The target was the antitoxin Xre/MbcA/ParS-like toxin-binding domain-containing protein from Pseudoalteromonas.

Target sequence: MHTDSDSISFTSTGFKTACNILSLWECSSEQAQRILKLSKTSYHKFNAAPETVKLNNEQLERISCLLNIHHALRCMFSNPENVRKFMKMKNHNDFFAGRSPLEVIEHGEFLELNEVAKRIDALQNNL

Starting minibinder sequence: MEDELLKRLYKKEGNREGAVKYLEEVFRDAGIKDLDLSNLSDKELAQYVKILYYNPDLFDFFRR

A model of the two together, with the target as the first chain:
């Protein structure tokens, strides 16, 4: 056995954190699978046995986006319910075009997830 | 890729203790309330920094 156990520990924490965030946003299991780019089988396996989590580079980038979105919103809103409301609220900004942030990211395209993360990060900087 | 992100976080937050507090706050805000990073080696701590900053387009100190 090589020394991979330390890497597995941080990836398990990253996956659990991402799932907590998606749950707080009231994402369905199917939405979470698309956003994380996981098969149904892997998603349920990793939830049942977090020590088995193995993620590729893109999946880690997606988790990074989720963590940054959520942290920025928590810095903006003292009430955690307002984070969920923001993610589900229609936004008439040119990029969102009447869609909520969740509607933009739910189909699982990385470029849209990345853009939402960048825009929400920018909103925090205006506070 | 090694500890460079960790060193940048140390600078941003003042020292290792500041970096640990920041990382613990990020995970706590996401519902991971019992994560204690204070006793990790620098190597282990760098892995947690890497998760948060895995996408460099989002890092303040890459853009500053």
């Amino acid at each position: 056995m090589h020394t991979d156990s330390d890497s597995i520990s941080f990836t398990s924490t990253g996956f659990k954190t991402a799932c907590n965030i998606l749950s707080l946003w009231e994402c369905s299991s199917e939405q979470a699978q698309r956003i994380l780019k996981l098969s149904k089988t892997s998603y349920h396996k990793f939830n049942a046995a977090p020590e088995t989590v193995k993620l590729n580079n893109e999946q880690l980038e997606r988790i990074s986006c989720l963590l940054n979105i959520h942290h920025a919103l928590r810095c903006m809103f003292s009430n955690p319910e307002n984070v969920r409301k923001f993610m589900k609220m229609k936004n008439h900004n040119d990029f969102f075009a009447g869609r909520s942030p969740l509607e933009v990211i739910e189909h699982g395209e990385f470029l849209e997830l990345n853009e939402v993360a960048k825009r929400i990060d920018a909103l925090q900087n205006n506070l | 890729m090694e500890d460079e992100l960790l060193k940048r976080l140390y600078k941003k937050e003042g020292n290792r203790e500041g970096a640990v507090k920041y990382l613990e706050e990020v995970f706590r805000d996401a519902g991971i309330k019992d994560l204690d990073l204070s006793n990790l080696s620098d190597k282990e701590l760098a892995q947690y920094v890497k998760i948060l900053y895995y996408n460099p387009d989002l890092f303040d100190f890459f853009r500053r």

Nothing was measured experimentally; all structures and effects on binding were computed predictions.

The first mutant combined D29T, I32Y, E44Q and I51Y. In the starting binder, D29 hydrogen-bonded to target H70 and H71 and lay against R74, I32 touched target T17, I51 met target F10 and G14, and E44 had no stable contact. Modelling suggested much poorer binding. No reliable binding mode emerged, so the starting design remained the parent. Tyrosine may have been too bulky at position 51, although no substitution was tested alone.

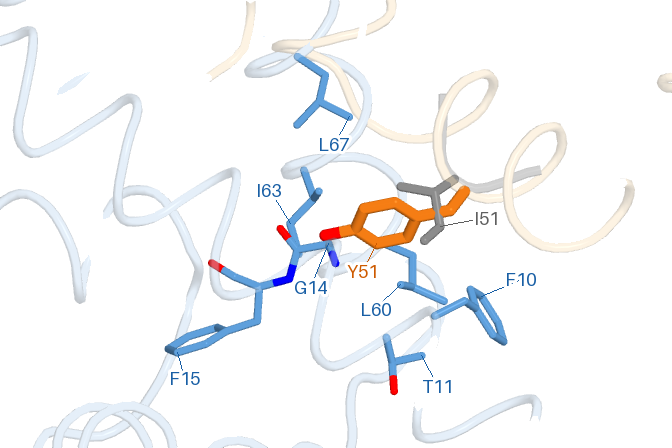
Binder I51Y overlaid on the parent's pose near target F10, G14 and L67, with the old side chain gray, the new one orange and target residues blue. Throughout, dashed lines are the polar contacts of just the one model drawn; a bond that most other predictions lack is treated as absent in the text.

The second mutant carried Y48I, I51V, Y54G and L58F. Binder Y48 had contacted target F10 and T13, next to I51; Y54 had met target N57, L60 and E61, and L58 target N68, A117 and K118. The substitutions left the predicted hold far looser than the parent's. The binder could not be placed with confidence, perhaps because shrinking three helix 3 side chains removed too much packing surface.

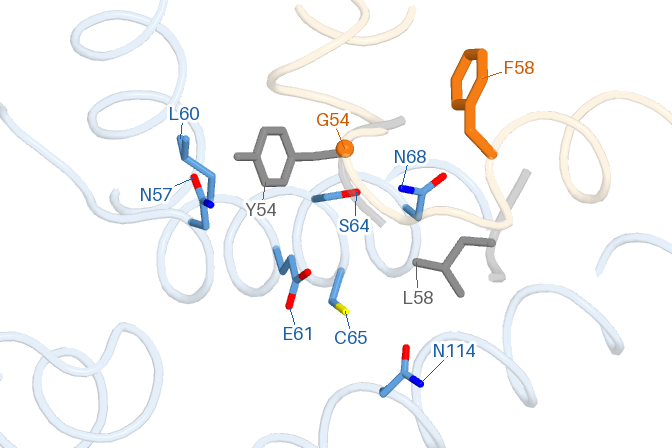
Binder L58F and Y54G overlaid on the parent's pose, with target N57, L60, E61 and N68.

D29Y and Q47T replaced the binder's aspartate beside target H70, H71 and R74 and its glutamine against target F10. With this pair, binding would probably be severely compromised. The prediction gave no dependable complex to inspect, and the cost could have arisen at either site.

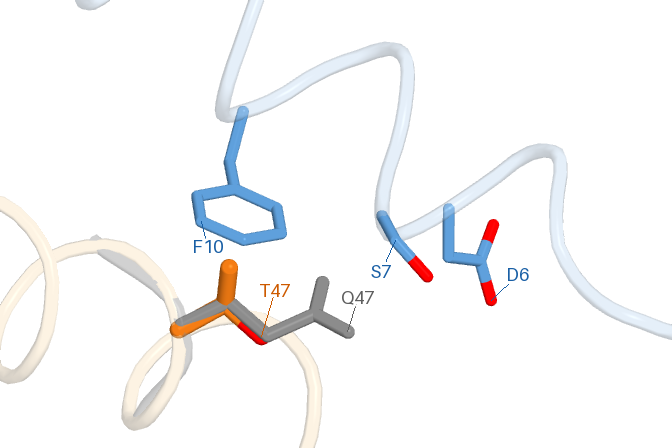
Binder Q47T overlaid on the parent's pose, with target D6, S7 and F10.

I51R and Y54S altered the binder residues facing target F10 and G14 and target N57, L60 and E61, respectively. In predicted binding, this mutant was a large step backward. Its position on the target was uncertain. A long, charged arginine plausibly suited the nonpolar patch poorly, though the serine may also have contributed.

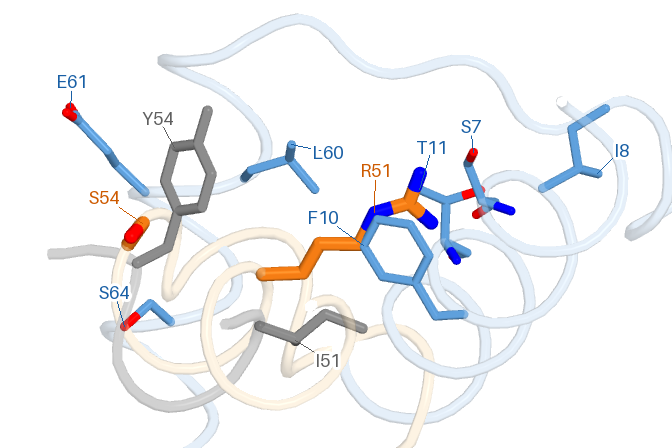
Binder I51R and Y54S overlaid on the parent's pose, with target F10, L60 and E61.

Y54R and N55V exchanged the same binder tyrosine and the adjacent loop asparagine, which had hydrogen-bonded to target N114. The calculation suggested better binding, and this mutant became the parent. R54 retained the hydrogen bond to target N57 and the packing against L60 and E61, V55 also met target E61, and binder I51 gained a backbone hydrogen bond to target S64. Arginine may have suited the site by offering a long aliphatic stem and a positive charge near glutamate, but its effect was inseparable from the valine's.

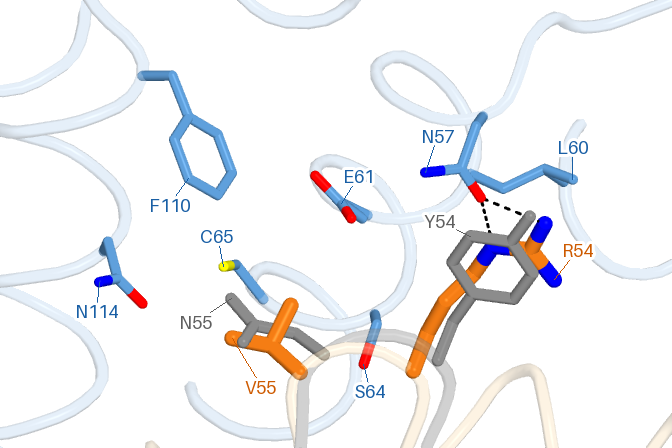
Binder Y54R and N55V, with target N57, L60, E61 and N114.

V55N and L58F were then paired. Binder V55 had rested on target E61, and L58 on target N114, A117 and K118. The pair loosened the modelled hold. The restored asparagine only grazed target N114, while F58 reached target N114 and K118 but not A117. Lost packing may have outweighed a new contact between binder R54 and target S64.

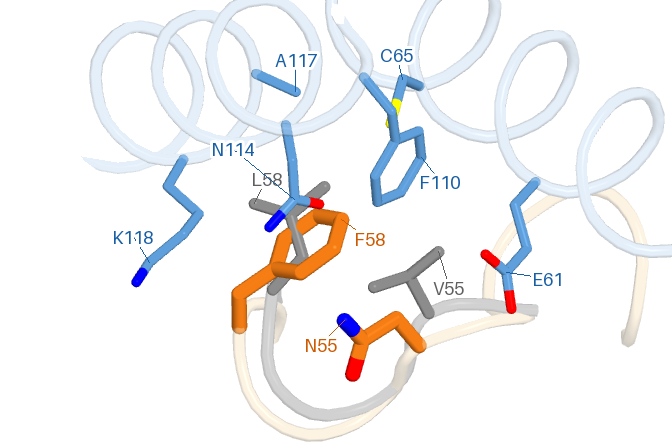
Binder L58F and V55N, with target E61, N114, A117 and K118.

Q47E and F61K changed the binder's glutamine on target F10 and a helix 4 phenylalanine with no persistent target contact. Binding would probably be compromised by these substitutions. K61 formed a salt bridge with target D121 and a hydrogen bond to N68, and binder D57 bonded to target N114. E47 stayed on target F10, but binder I51 lost that contact. A carboxylate beside the aromatic ring may have cost more than the polar contacts returned.

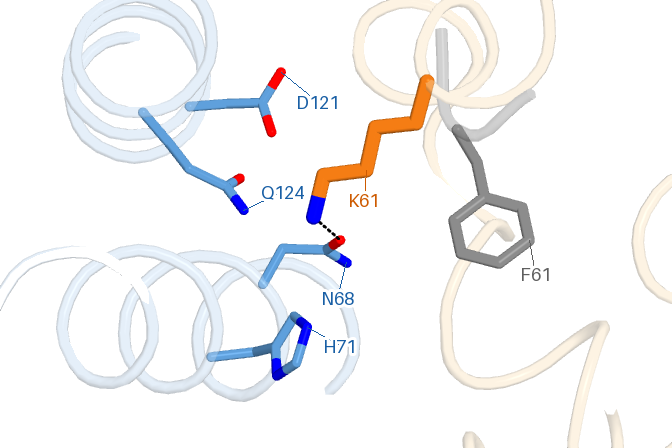
Binder F61K, with target N68, H71 and D121.

Q47E, at the contact with target F10, was next combined with K12R, away from the interface in binder helix 1. In terms of predicted binding, this was a step back from the parent. E47 still touched target F10, and R12 found no partner on the target. Both mutants containing Q47E had thus declined, which pointed to the added negative charge without proving it responsible.

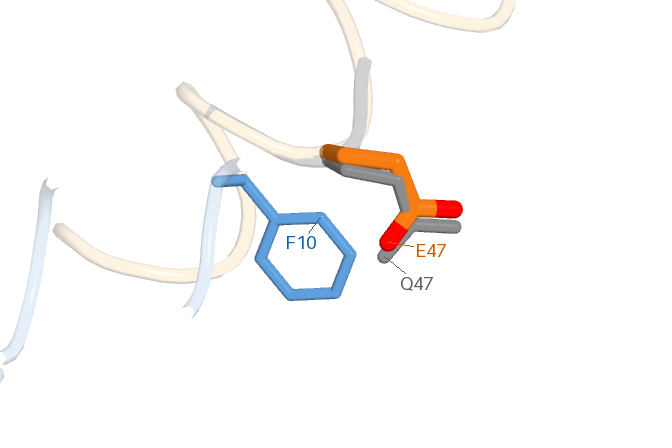
Binder Q47E beside target F10.

Another mutant combined D42E, I51V and R54G. Binder D42 had no steady contact, I51 met target F10 and S64, and R54 engaged target N57, L60 and E61. Modelling indicated poorer binding. E42 stayed off the interface and V51 preserved the isoleucine's contacts, but G54 offered only a backbone hydrogen bond to target S64, and binder L58 lost target K118. Removal of the arginine side chain, with glycine's low helix propensity, was the likeliest cause.

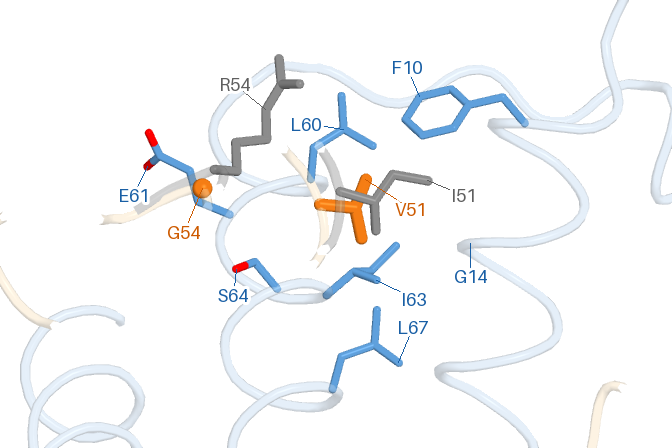
Binder I51V and R54G, with target F10, L60, E61 and S64.

D57Y, L58F and F61K all fell in binder helix 4. Of the old residues, only L58 had consistently touched the target, at N114, A117 and K118. Together they tightened the predicted hold and were carried forward. Y57 lay against target K118 and hydrogen-bonded to D121, F58 covered target N68, A117 and D121, and K61 formed a salt bridge with target D121 and a hydrogen bond to N125. Binder D29 also gained a salt bridge with target R74. Since L58F and F61K had each appeared in an unfavorable mutant, the benefit may have depended on surrounding target D121 jointly.

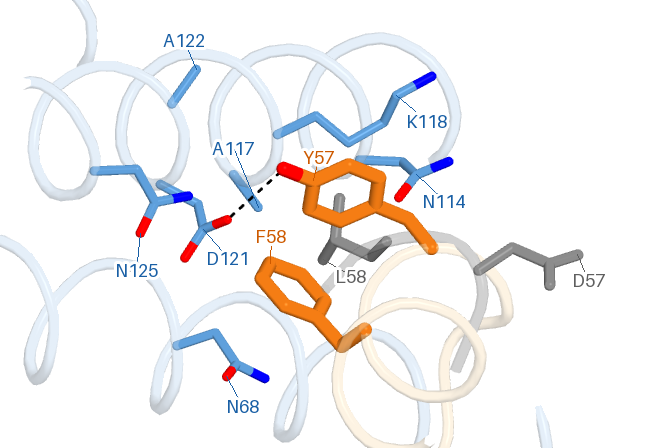
Binder L58F and D57Y, with target N68, A117, K118 and D121.

K12R, K50Y, L52K and F62L followed. Among these binder positions only L52 had engaged the target, through packing with L67 and a backbone hydrogen bond to N68. Binding would probably be improved by this set, which became the parent. K52 lay along target L67 and H71, with backbone hydrogen bonds to S64 and N68 and a side-chain bond to N68; the other new residues made no stable contacts. Binder Y22 and V26 gained contacts with target H71 and L67, respectively, while binder I51 lost some packing. Lysine's nonpolar stem and polar tip appeared to fit, but indirect effects of the other substitutions could equally have explained the gain.

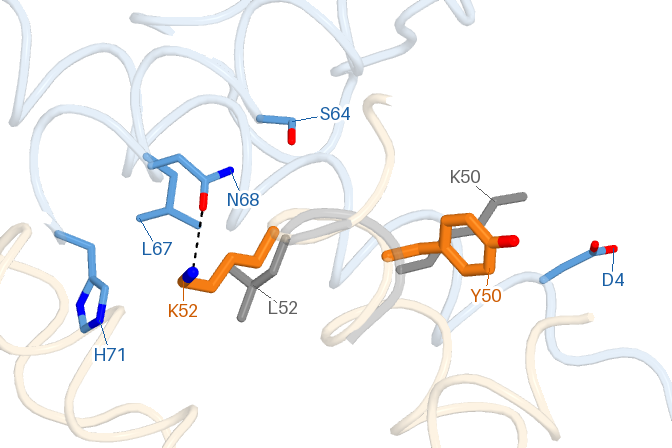
Binder L52K and K50Y, with target S64, L67, N68 and H71.

Y22S and L35S replaced a binder tyrosine that packed against and hydrogen-bonded to target H71, and a loop leucine on target T13. For predicted binding, the pair was a step backward. Neither serine kept a steady target contact, and binder K52 shifted its packing from target L67 to N68. The larger side chains may have supported the interface, the binder's own fold, or both.

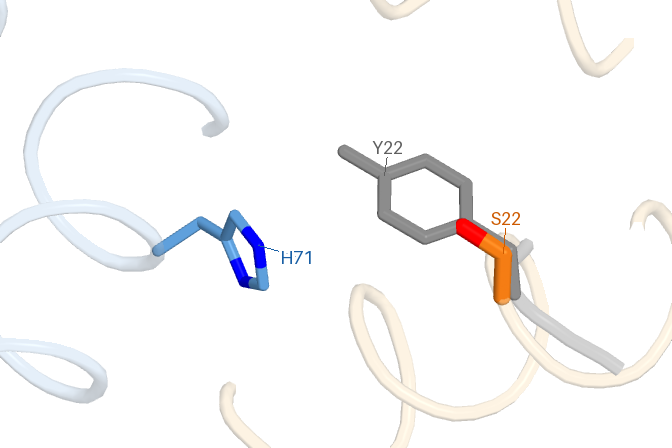
Binder Y22S beside target H71.

E44N and K52I changed a binder glutamate outside the interface and the lysine contacting target S64, L67, N68 and H71. The calculation suggested essentially unchanged binding, and the parent was retained. I52 kept only the backbone hydrogen bonds to target S64 and N68. Binder Y22 lost target H71 and V26 lost target L67, while binder D29 gained a hydrogen bond to target H71. The lysine side chain and the Y22 contact therefore seemed replaceable.

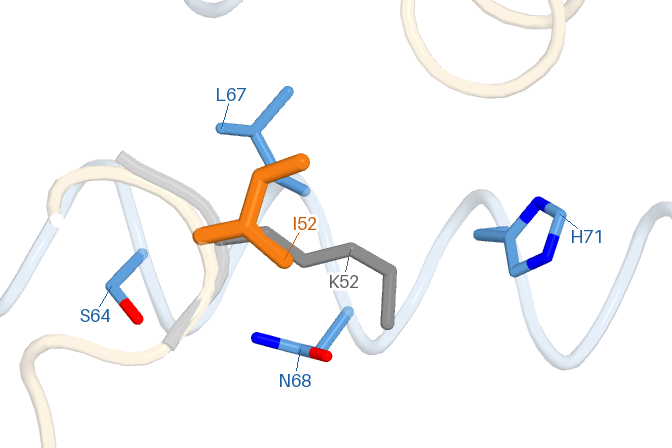
Binder K52I, with target S64, L67, N68 and H71.

I32Q, K43T and Y48S were introduced together. Binder I32 had touched target K16 and T17, Y48 had hydrogen-bonded to target S9 and covered F10 and T13, and K43 had no regular partner. The modelled hold became looser. Q32 hydrogen-bonded to target T17 but lost K16, S48 retained only target F10, and T43 remained uninvolved. The new polar contact apparently could not make up for reduced packing along this target helix.

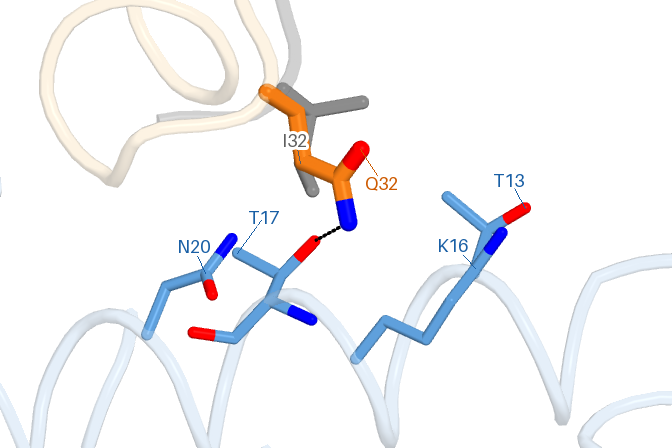
Binder I32Q, with target T13, K16, T17 and N20.

Y57D, F58L and K61F restored the starting residues at three binder positions that all contacted target D121. With this reversion, binding would probably be compromised. D57 formed a salt bridge with target K118, L58 met target N68, A117 and K118, and F61 made no lasting contact. None reached target D121, supporting the inference that engaging this aspartate mattered.

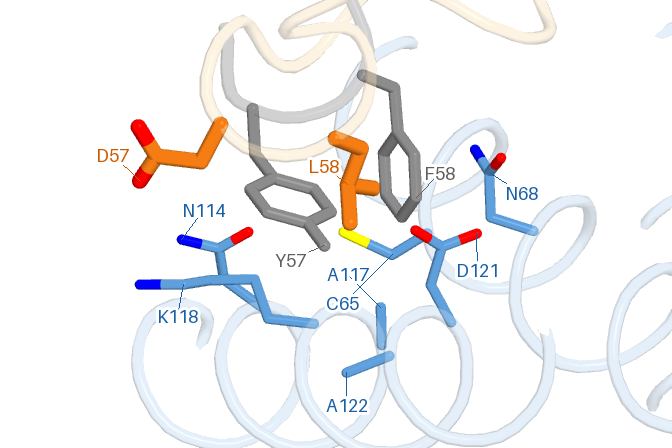
Binder F58L and Y57D, with target N68, A117, K118 and D121.

K43I, Q47Y and R54W replaced a noncontacting binder lysine, the glutamine on target F10 and the arginine at target N57, L60 and E61. In predicted binding, the mutant fell far behind the parent. No trustworthy placement was obtained, so contacts could not explain the result. Bulky rings may have crowded the helix 3 interface, although tyrosine had been accommodated at position 54.

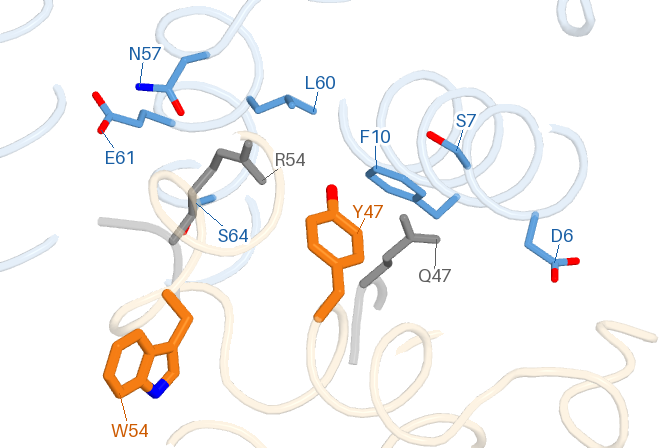
Binder R54W and Q47Y overlaid on the parent's pose, with target F10, N57, L60 and E61.

I51V, K52Y and R54A also lay in binder helix 3. I51 had met target F10 and S64, K52 target S64, L67, N68 and H71, and R54 target N57, L60 and E61. Modelling suggested poorer binding. Y52 kept the lysine's partners, but V51 lost the backbone bond to target S64. A54 touched target E61 and bonded to S64 through the backbone, without reaching N57 or L60. As with glycine, shortening residue 54 was a plausible, though unisolated, cause.

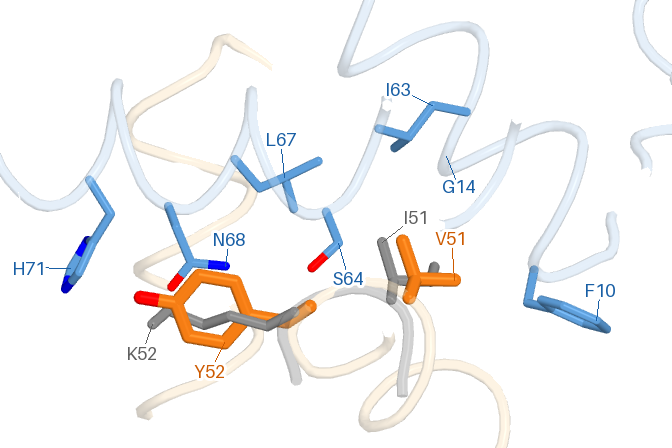
Binder K52Y and I51V, with target F10, S64, L67, N68 and H71.

The best design overall was the eleventh mutant, which carried K12R, K50Y, L52K, Y54R, N55V, D57Y, L58F, F61K and F62L. It was predicted to bind far better than the starting design, with a confidently modelled interface.

Final sequence: MEDELLKRLYKREGNREGAVKYLEEVFRDAGIKDLDLSNLSDKELAQYVYIKYRVPYFFDKLRR

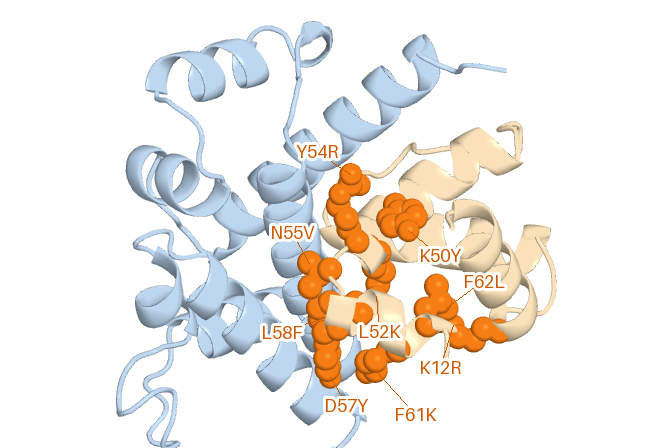
The whole final complex, with the target pale blue, the binder pale orange and side chains differing from the start as orange spheres.

The predictions favored a binder that covered target F10, T13 and T17 with uncharged, mostly hydrophobic side chains, supplied by F27, I32, L35, Q47, Y48 and I51. They favored a long, cationic R54 with a small nonpolar V55 near target E61, and aromatic Y57 and F58 with cationic K61 around target D121. Binder D29 provided an acidic partner for target R74. Position 52 contributed backbone hydrogen bonds to target S64 and N68 and accepted either lysine or isoleucine.

Because substitutions always came in groups, the features to avoid were inferred rather than isolated. The predictions disfavored mutants with glutamate, threonine or tyrosine at binder position 47, tyrosine or arginine at 51, a very small residue or tryptophan at 54, a replacement for D29, or polar or smaller residues in place of I32, L35 and Y48. Several mutants gained a hydrogen bond or salt bridge and still declined, so such additions were favored only where the surrounding packing largely survived.